The target is the ribonuclease P protein component.

Target sequence: MGTDLVRTGRFTREERIKRSADIQNLFKTGKRVGVSGAKMFVLPNNTDKNRIAFTLPRGYGNAVERNRSKRVSREAYRYFKAFLNTGYDMIFLVYPGNDSFRTRCAQFRYLCQKAGILSL

Starting minibinder sequence: SLKERIEKLFFLVAEVWYQTRQGIKKAEREGKKEKAEKLIEILREVNEALLGIIDKWANGKLSKEERIEKIKRIRKVEKRLNKELQALL

Folding the sequences together gives this model.
């Protein structure tokens, strides 16, 4: 662990859900919670770590818009991860709309609270 | 409520945190080393403010009055850092 100037904002490769089968299973069997403009799917993973995938629906927008939206979602996760219970796989699905960081953080925080993984 | 006040402060700090991080990435892409260094120092101070919020949240040892005073202090820090950040952007 090199020095990370943002100790609460690190996102590593181990925190990514990489396998398509894992993502499909999470969509199929995960606890689903929703808020205006976003959904979250959550499933225990029997480890002491969280993993997350950032997803957008088909037709979200062009490549630039999609890349920006995923970047904003990753930043929201980075900011909140210190406040999450561990041991869960998550999908954070965001629909077209207001893609400001403030809105994304509000959506993410609310979904985590509804999913019961917010450590407060 | 106190919980709502802490949450509001958390989101205010989040905005400064985010903008500072984006500013660092931009300054680095543009080769603006001195600006990047100033923004990194702001980020360090923002992270200290965030840790102060987290410590109170996780620990729970402070009275209500002590929590309110801590919230006020962190809010002042957030306001100052946001002002410094906007002057650099």
């Amino acid at each position: 662990m090199g020095t990370d100037l943002v100790r609460t904002g690190r996102f590593t490769r181990e925190e990514r859900i990489k396998r398509s089968a894992d993502i499909q299973n999470l969509f199929k069997t995960g606890k689903r919670v929703g808020v205006s403009g976003a959904k979250m799917f959550v499933l225990p993973n029997n480890t002491d770590k969280n993993r997350i995938a950032f997803t957008l629906p088909r037709g979200y927008g062009n490549a630039v818009e999609r890349n920006r939206s995923k970047r904003v979602s990753r930043e929201a996760y980075r900011y909140f991860k210190a406040f999450l219970n561990t041991g869960y796989d998550m999908i954070f699905l965001v629909y077209p709309g207001n893609d400001s960081f403030r809105t994304r953080c509000a959506q993410f925080r609310y979904l985590c609270q509804k999913a019961g993984i917010l450590s407060l | 409520s106190l919980k709502e006040r802490i949450e509001k402060l958390f989101f205010l700090v989040a905005e400064v945190w985010y903008q500072t991080r984006q500013g660092i990435k931009k300054a680095e892409r543009e080769g603006k080393k001195e600006k990047a260094e100033k923004l990194i120092e702001i980020l360090r101070e923002v992270n200290e403010a965030l840790l102060g919020i987290i410590d109170k949240w996780a620990n729970g040892k402070l009275s209500k009055e002590e929590r309110i005073e801590k919230i006020k202090r962190i809010r002042k820090v957030e306001k100052r850092l946001n002002k410094e950040l906007q002057a650099l952007l």

All structures and binding effects described here are predicted by computation, and none has been measured.

## Step 1: K3L and I54V

With K3L in the binder's first helix and I54V in its second, the design ranks about the same. Position 3 has no lasting target contact as lysine or leucine, and Val54 rests against the target's Phe83 as isoleucine did. The starting design remains the template, the best design so far on which each step is built.

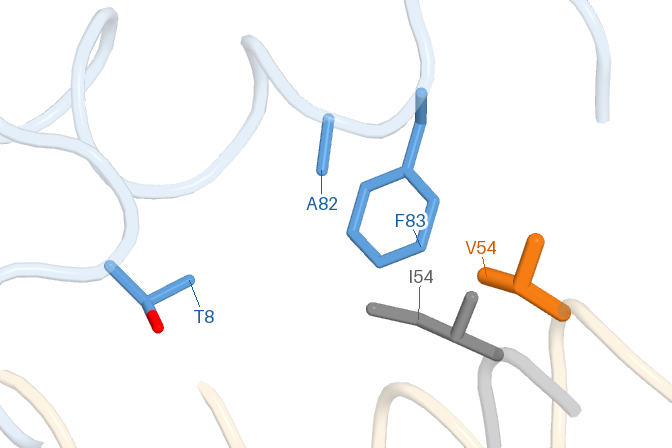
I54V near target Ala82 and Phe83, with the old side chain in gray, the new one in orange and target residues in blue. Throughout, dashed lines are the polar contacts of just the one model drawn; the discussion ignores those that don't recur across predictions.

## Step 2: F10S

F10S, in the first helix, ranks far worse and is dropped. The template's Phe10 lies against the target's Tyr79, Phe80 and Phe83 and makes a backbone hydrogen bond to Tyr79. The variant cannot be placed reliably on the target, probably because a small polar serine leaves this aromatic patch uncovered.

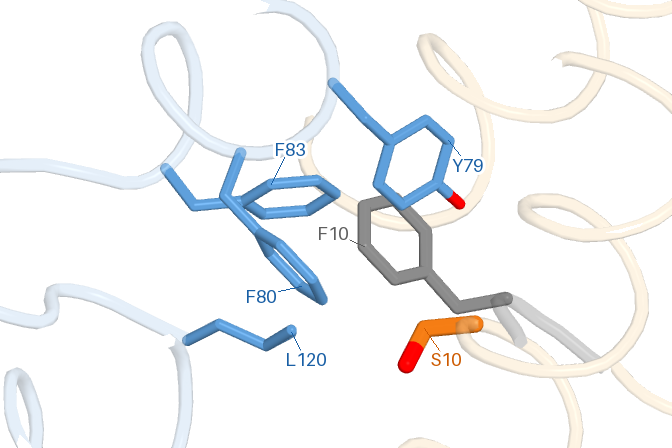
F10S beside target Tyr79, Phe80 and Phe83.

## Step 3: A14Y and Y18M

Pairing A14Y with Y18M in the first helix also ranks far worse, so the template stands. Binder Ala14 sits against target Tyr79 and hydrogen-bonds to it through the backbone, while binder Tyr18 meets target Glu75 and Phe101. No dependable binding arrangement emerges for the variant. Tyrosine may be too large for alanine's space, though losing the ring at 18 could also contribute.

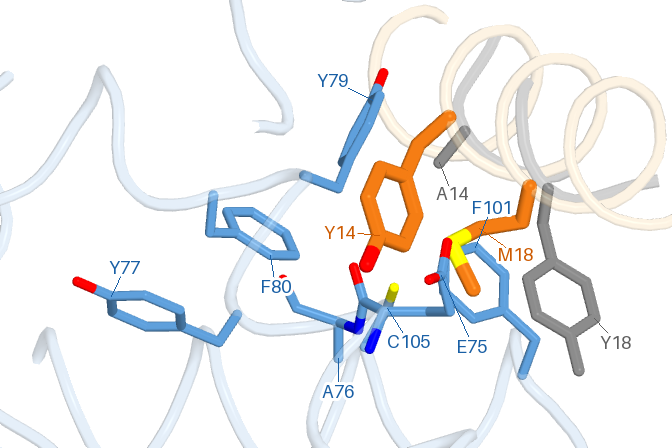
A14Y and Y18M laid onto the template's pose, near target Glu75, Tyr79 and Phe101.

## Step 4: A58K

The modelled interface improves with A58K, which enters the template. Ala58, in the second helix, has no steady partner, whereas the longer lysine just grazes the target's Ser119. A flexible, charged side chain is reasonable at the edge of an interface, but so faint a contact does not explain the gain.

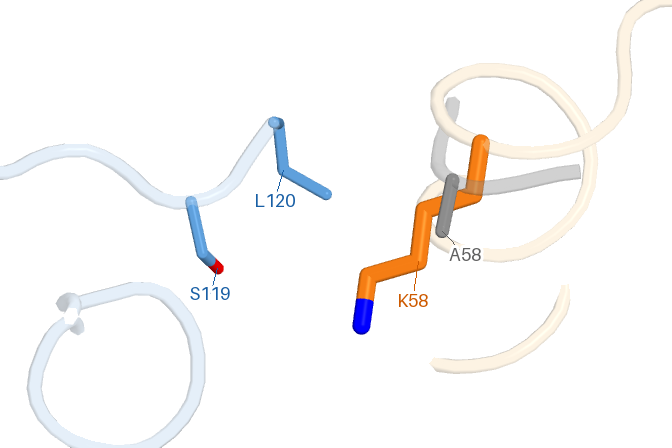
A58K near target Ser119 and Leu120, with the old binder laid onto the new pose.

## Step 5: I54R and W57I

Together, I54R and W57I rank better, and both are carried forward. These second-helix positions keep their partners, with 54 against target Phe83 and 57 against target Leu120. Arginine can lay its long side chain along an aromatic ring, and isoleucine may fit a leucine more neatly than bulky tryptophan does. Neither mutation is tested alone, so the credit cannot be assigned.

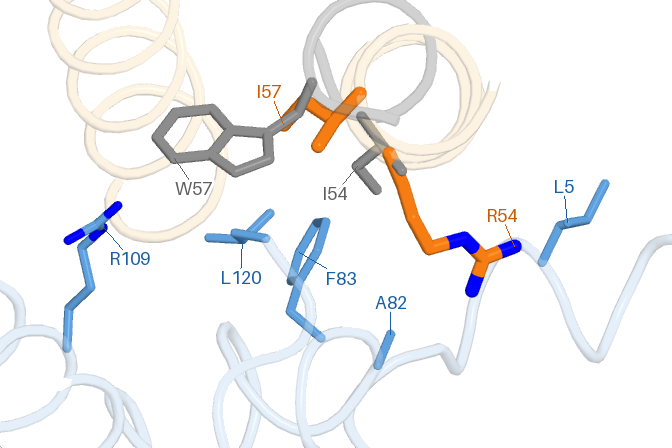
I54R and W57I with target Ala82, Phe83 and Leu120.

## Step 6: F11L and W17R

The variant carrying F11L and W17R ranks far worse and is set aside. In the template's first helix, Phe11 covers target Phe80, Cys105, Ala106 and Arg109, and Trp17 spans target Glu75, Arg78, Tyr79 and Phe101. Without these rings, the binder's placement becomes uncertain. Lost aromatic surface is a plausible cause, as is a new positive charge near target Arg78.

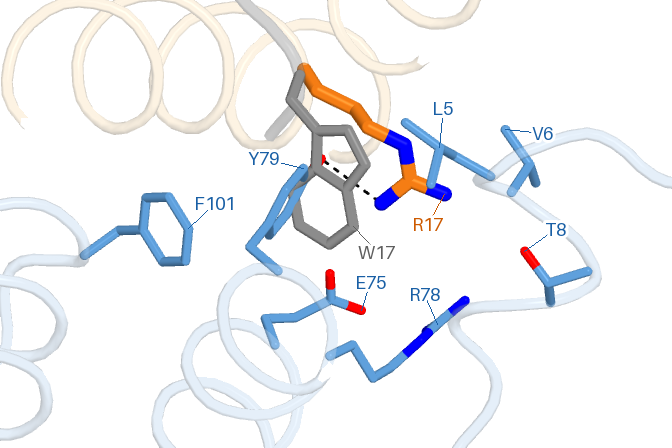
W17R among target Glu75, Arg78, Tyr79 and Phe101.

## Step 7: W17F and I57F

Under W17F and I57F, the modelled interface deteriorates sharply, and neither is kept. Binder Phe17 retains target Arg78 and Tyr79 but no longer reaches Glu75 or Phe101, while position 57 still meets target Leu120. Elsewhere, binder Val13 gains target Tyr79, but binder Phe11 loses target Phe80 and binder Asn47 loses its hydrogen bond to target Thr8. The contacts suggest that tryptophan's breadth matters, although I57F may share the blame.

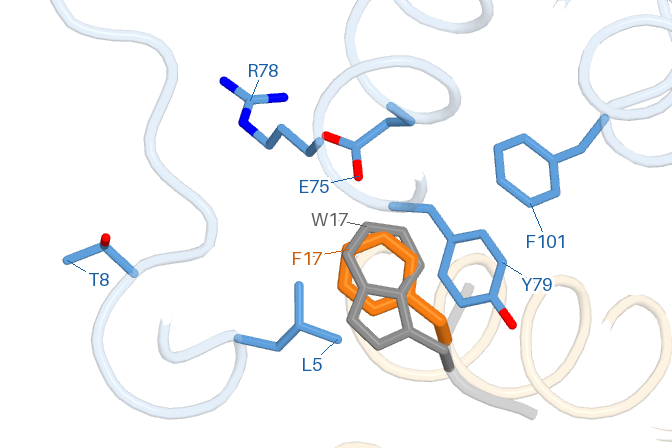
W17F with target Glu75, Arg78, Tyr79 and Phe101.

## Step 8: F10M

F10M ranks far better and becomes part of the template. Methionine keeps the backbone hydrogen bond to target Tyr79 and the packing against Tyr79, Phe80 and Phe83, giving up the contact that phenylalanine had with target Leu120. Binder Val13 also settles against target Tyr79. Read alongside F10S, this suggests that the patch needs a sizeable nonpolar side chain, and that a flexible one fits among its rings better than another ring.

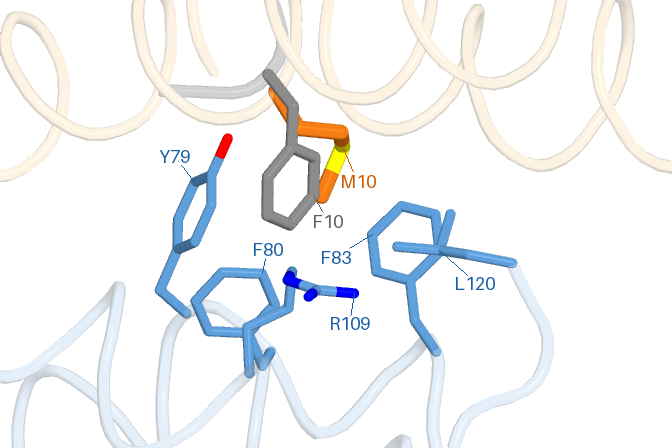
F10M beside target Tyr79, Phe80, Phe83 and Leu120.

## Step 9: L50I

L50I, in the second helix, leaves the ranking essentially unchanged and is not adopted here. Like leucine, isoleucine contacts target Tyr79 and Phe83, and both it and binder Leu51 now reach target Thr8. Binder Met10, however, stops packing against target Tyr79, so the gains and the loss may cancel.

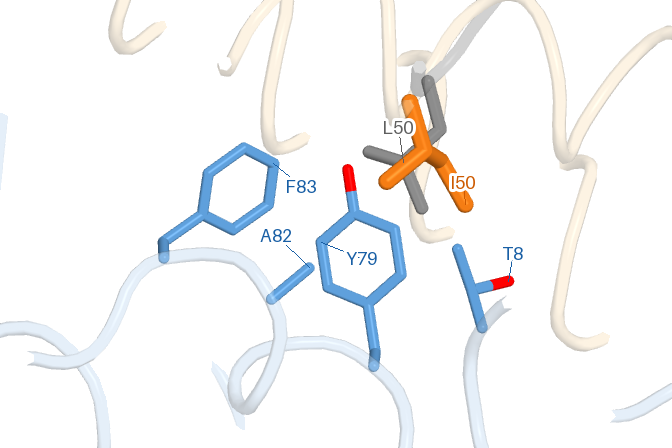
L50I near target Thr8, Tyr79 and Phe83.

## Step 10: K3V

The modelled interface deteriorates greatly with K3V, so Lys3 stays. The lysine only brushes target Leu120, and valine has no stable contact. Yet the binder shifts, losing the packing of its Met10 against target Tyr79 and Phe80 and of its Val13 against Tyr79. Leucine was tolerated here in step 1, on an earlier template, so lost charge alone is an unlikely cause. Valine's weaker helix preference may matter, but the local contacts do not settle it.

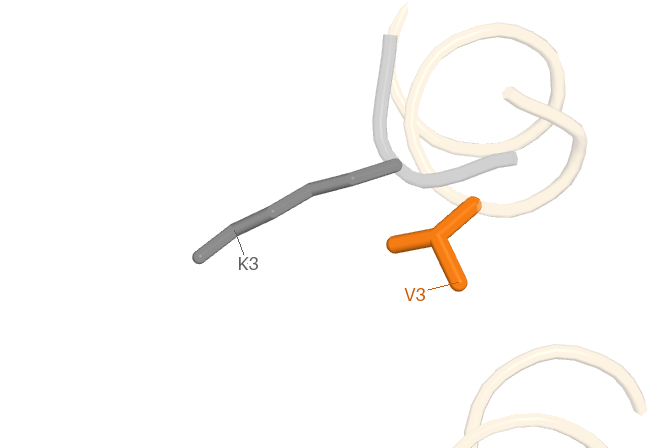
K3V with the old binder laid onto the new pose, and no target residue close enough to draw.

## Step 11: Y18F and R21G

Combining Y18F with R21G ranks far worse, and the template is retained. Binder Phe18 still lies against target Glu75 and Phe101, but glycine at 21 loses arginine's salt bridge to Glu75. Removing a positive charge near target Arg78 evidently does not compensate. The missing bridge and glycine's tendency to loosen a helix are likely causes, though the loss of tyrosine's hydroxyl is not tested separately.

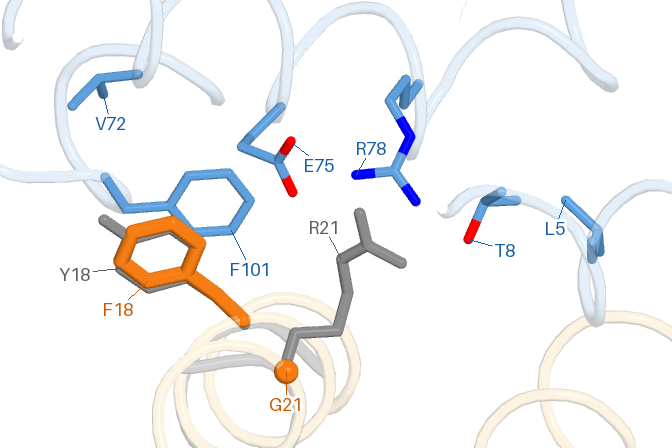
Y18F and R21G facing target Glu75, Arg78 and Phe101.

## Step 12: E7D and K58Y

E7D and K58Y rank far worse as a pair and are discarded. Asp7, in the first helix, preserves glutamate's packing and salt bridge with target Arg109. Lys58 rests against target Leu120 in the current template, whereas Tyr58 only skims target Ser119. Binder Phe11 also gains target Tyr110. These modest changes do not account for so large a fall.

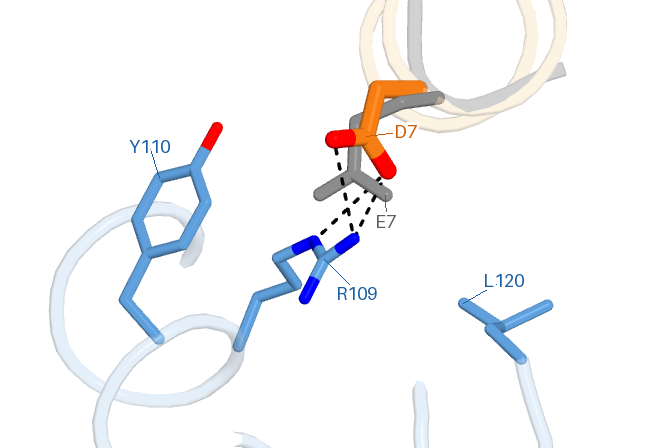
E7D near target Arg109, Tyr110 and Leu120.

## Step 13: A14I and R44S

With A14I and R44S, the design ranks far worse, leaving the template as it is. The prediction finds no reliable placement for this binder. Its Arg44, in the second helix, had no persistent target contact, whereas Ala14 sat directly against target Tyr79. Crowding by the branched isoleucine is therefore the likelier explanation, in line with step 3.

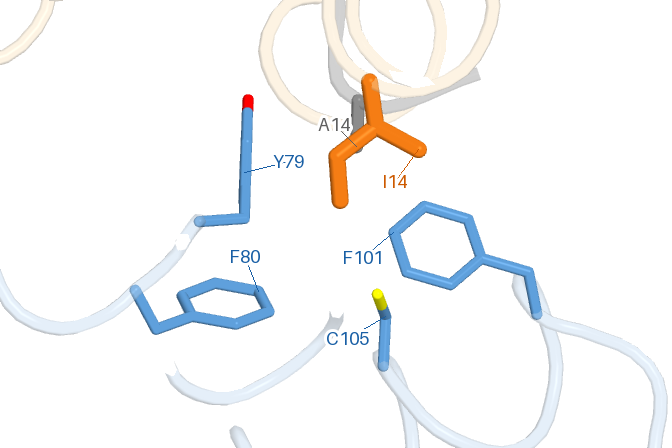
A14I among target Tyr79, Phe80, Phe101 and Cys105.

## Step 14: E7I and L50I

E7I with L50I improves the modelled interface, and both mutations join the template. Binder Ile7 gives up the salt bridge to target Arg109 but still leans against that residue and adds target Leu120. Position 50 keeps target Tyr79 and Phe83. Binder Ala14 gains target Phe101, while binder Met10 loses its packing against Tyr79. Because L50I alone was neutral on the same template, the gain probably comes from nonpolar contact at 7, alone or in combination with Ile50.

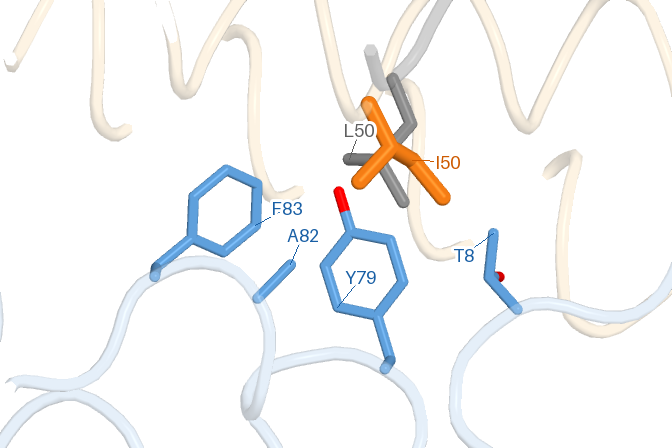
L50I with target Thr8, Tyr79, Ala82 and Phe83.

## Step 15: A14V and E15M

A14V and E15M make the modelled interface deteriorate severely, and neither is retained. Binder Val14 still meets target Tyr79 and Phe101 but loses the backbone hydrogen bond to Tyr79. Binder Met15 lies against target Phe101, Arg102 and Cys105, where glutamate only grazed the first two. The binder shifts, and its Ile6 gains target Leu120, but its Met10 loses the hydrogen bond to Tyr79, its Val13 leaves Tyr79 and its Trp17 leaves target Arg78. Even valine may be large enough at 14 to displace the helix, although Met15 could contribute.

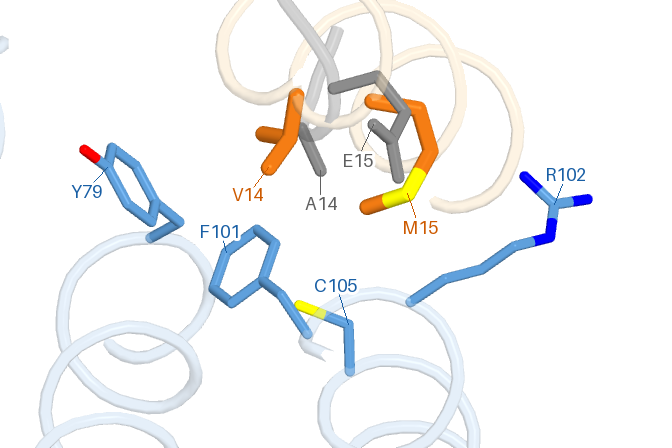
A14V and E15M beside target Tyr79, Phe101, Arg102 and Cys105.

## Step 16: I50L and I57Q

I50L together with I57Q ranks worse, so both isoleucines stay. Binder Leu50 keeps target Tyr79 and Phe83, but Gln57 loses isoleucine's contacts with target Ser119 and Leu120. The hydrogen bond from binder Asn47 to target Thr8 also disappears. Since leucine and isoleucine ranked alike at 50 in step 9, the polar replacement at 57 is the more probable cause.

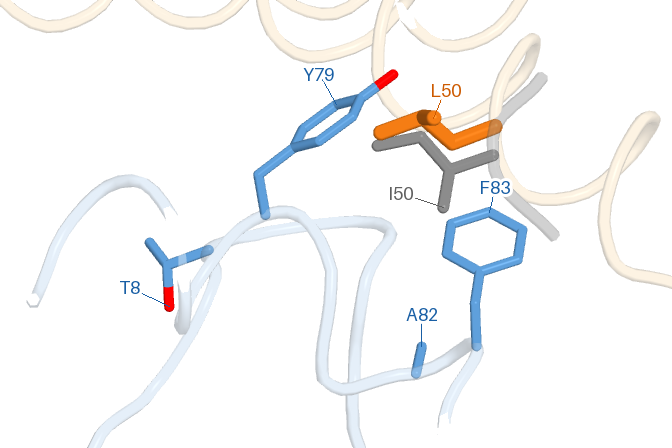
I50L near target Thr8, Tyr79 and Phe83.

## Step 17: L9I and E15D

The ranking holds about level with L9I and E15D, and the template does not change. Position 9, in the first helix, makes no sustained target contact with either side chain. Binder Asp15 forms a salt bridge with target Arg102, replacing glutamate's glancing contacts with Phe101 and Arg102. The cost of drawing these charges out of water may offset the new pairing.

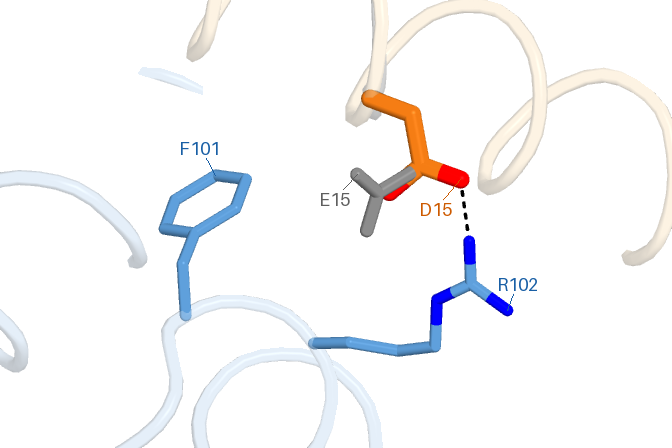
E15D with target Phe101 and Arg102.

## The final design and what the target favors

The best design is the template from step 14, which carries E7I, F10M, L50I, I54R, W57I and A58K. It ranks far better than the start, and its interface is predicted with confidence.

Final sequence: SLKERIIKLMFLVAEVWYQTRQGIKKAEREGKKEKAEKLIEILREVNEAILGIRDKIKNGKLSKEERIEKIKRIRKVEKRLNKELQALL

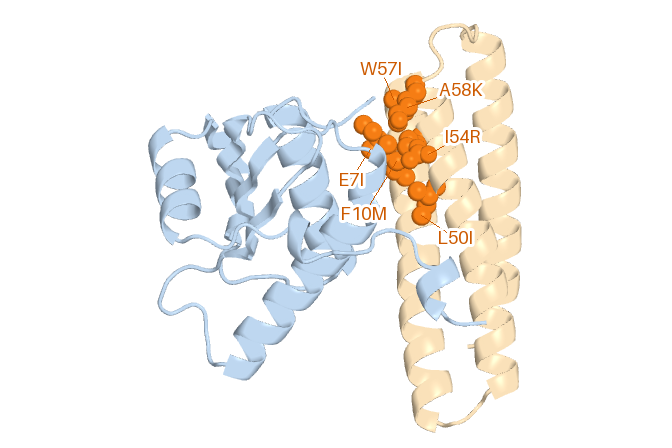
The whole final complex, with the target in pale blue, the binder in pale orange and side chains that differ from the start as orange spheres.

The predictions favor a largely nonpolar binder face over the target's Tyr79, Phe80, Phe83 and Phe101. On the binder's first helix, that means flexible methionine at 10, small alanine at 14 and, apparently, a hydrophobic residue at 7 toward target Arg109 and Leu120. Binder Phe11, Trp17 and Tyr18 supply broad aromatic contact, and Arg21 pairs with target Glu75. These are worth keeping, although the evidence for them, as for Ala14, comes from paired mutations.

On the second helix, the predictions favor leucine or isoleucine at 50, arginine at 54 against target Phe83 together with isoleucine at 57 against target Leu120, and lysine at 58. Binder Asn47 adds a hydrogen bond to target Thr8.

The lower-ranked variants argue against serine at 10, anything bulkier than alanine at 14, smaller side chains at 17, valine at 3, glycine at 21 and glutamine at 57, as well as E7D combined with K58Y. An extra salt bridge does not by itself strengthen predicted binding, and a close fit around the target's aromatic residues appears to matter more.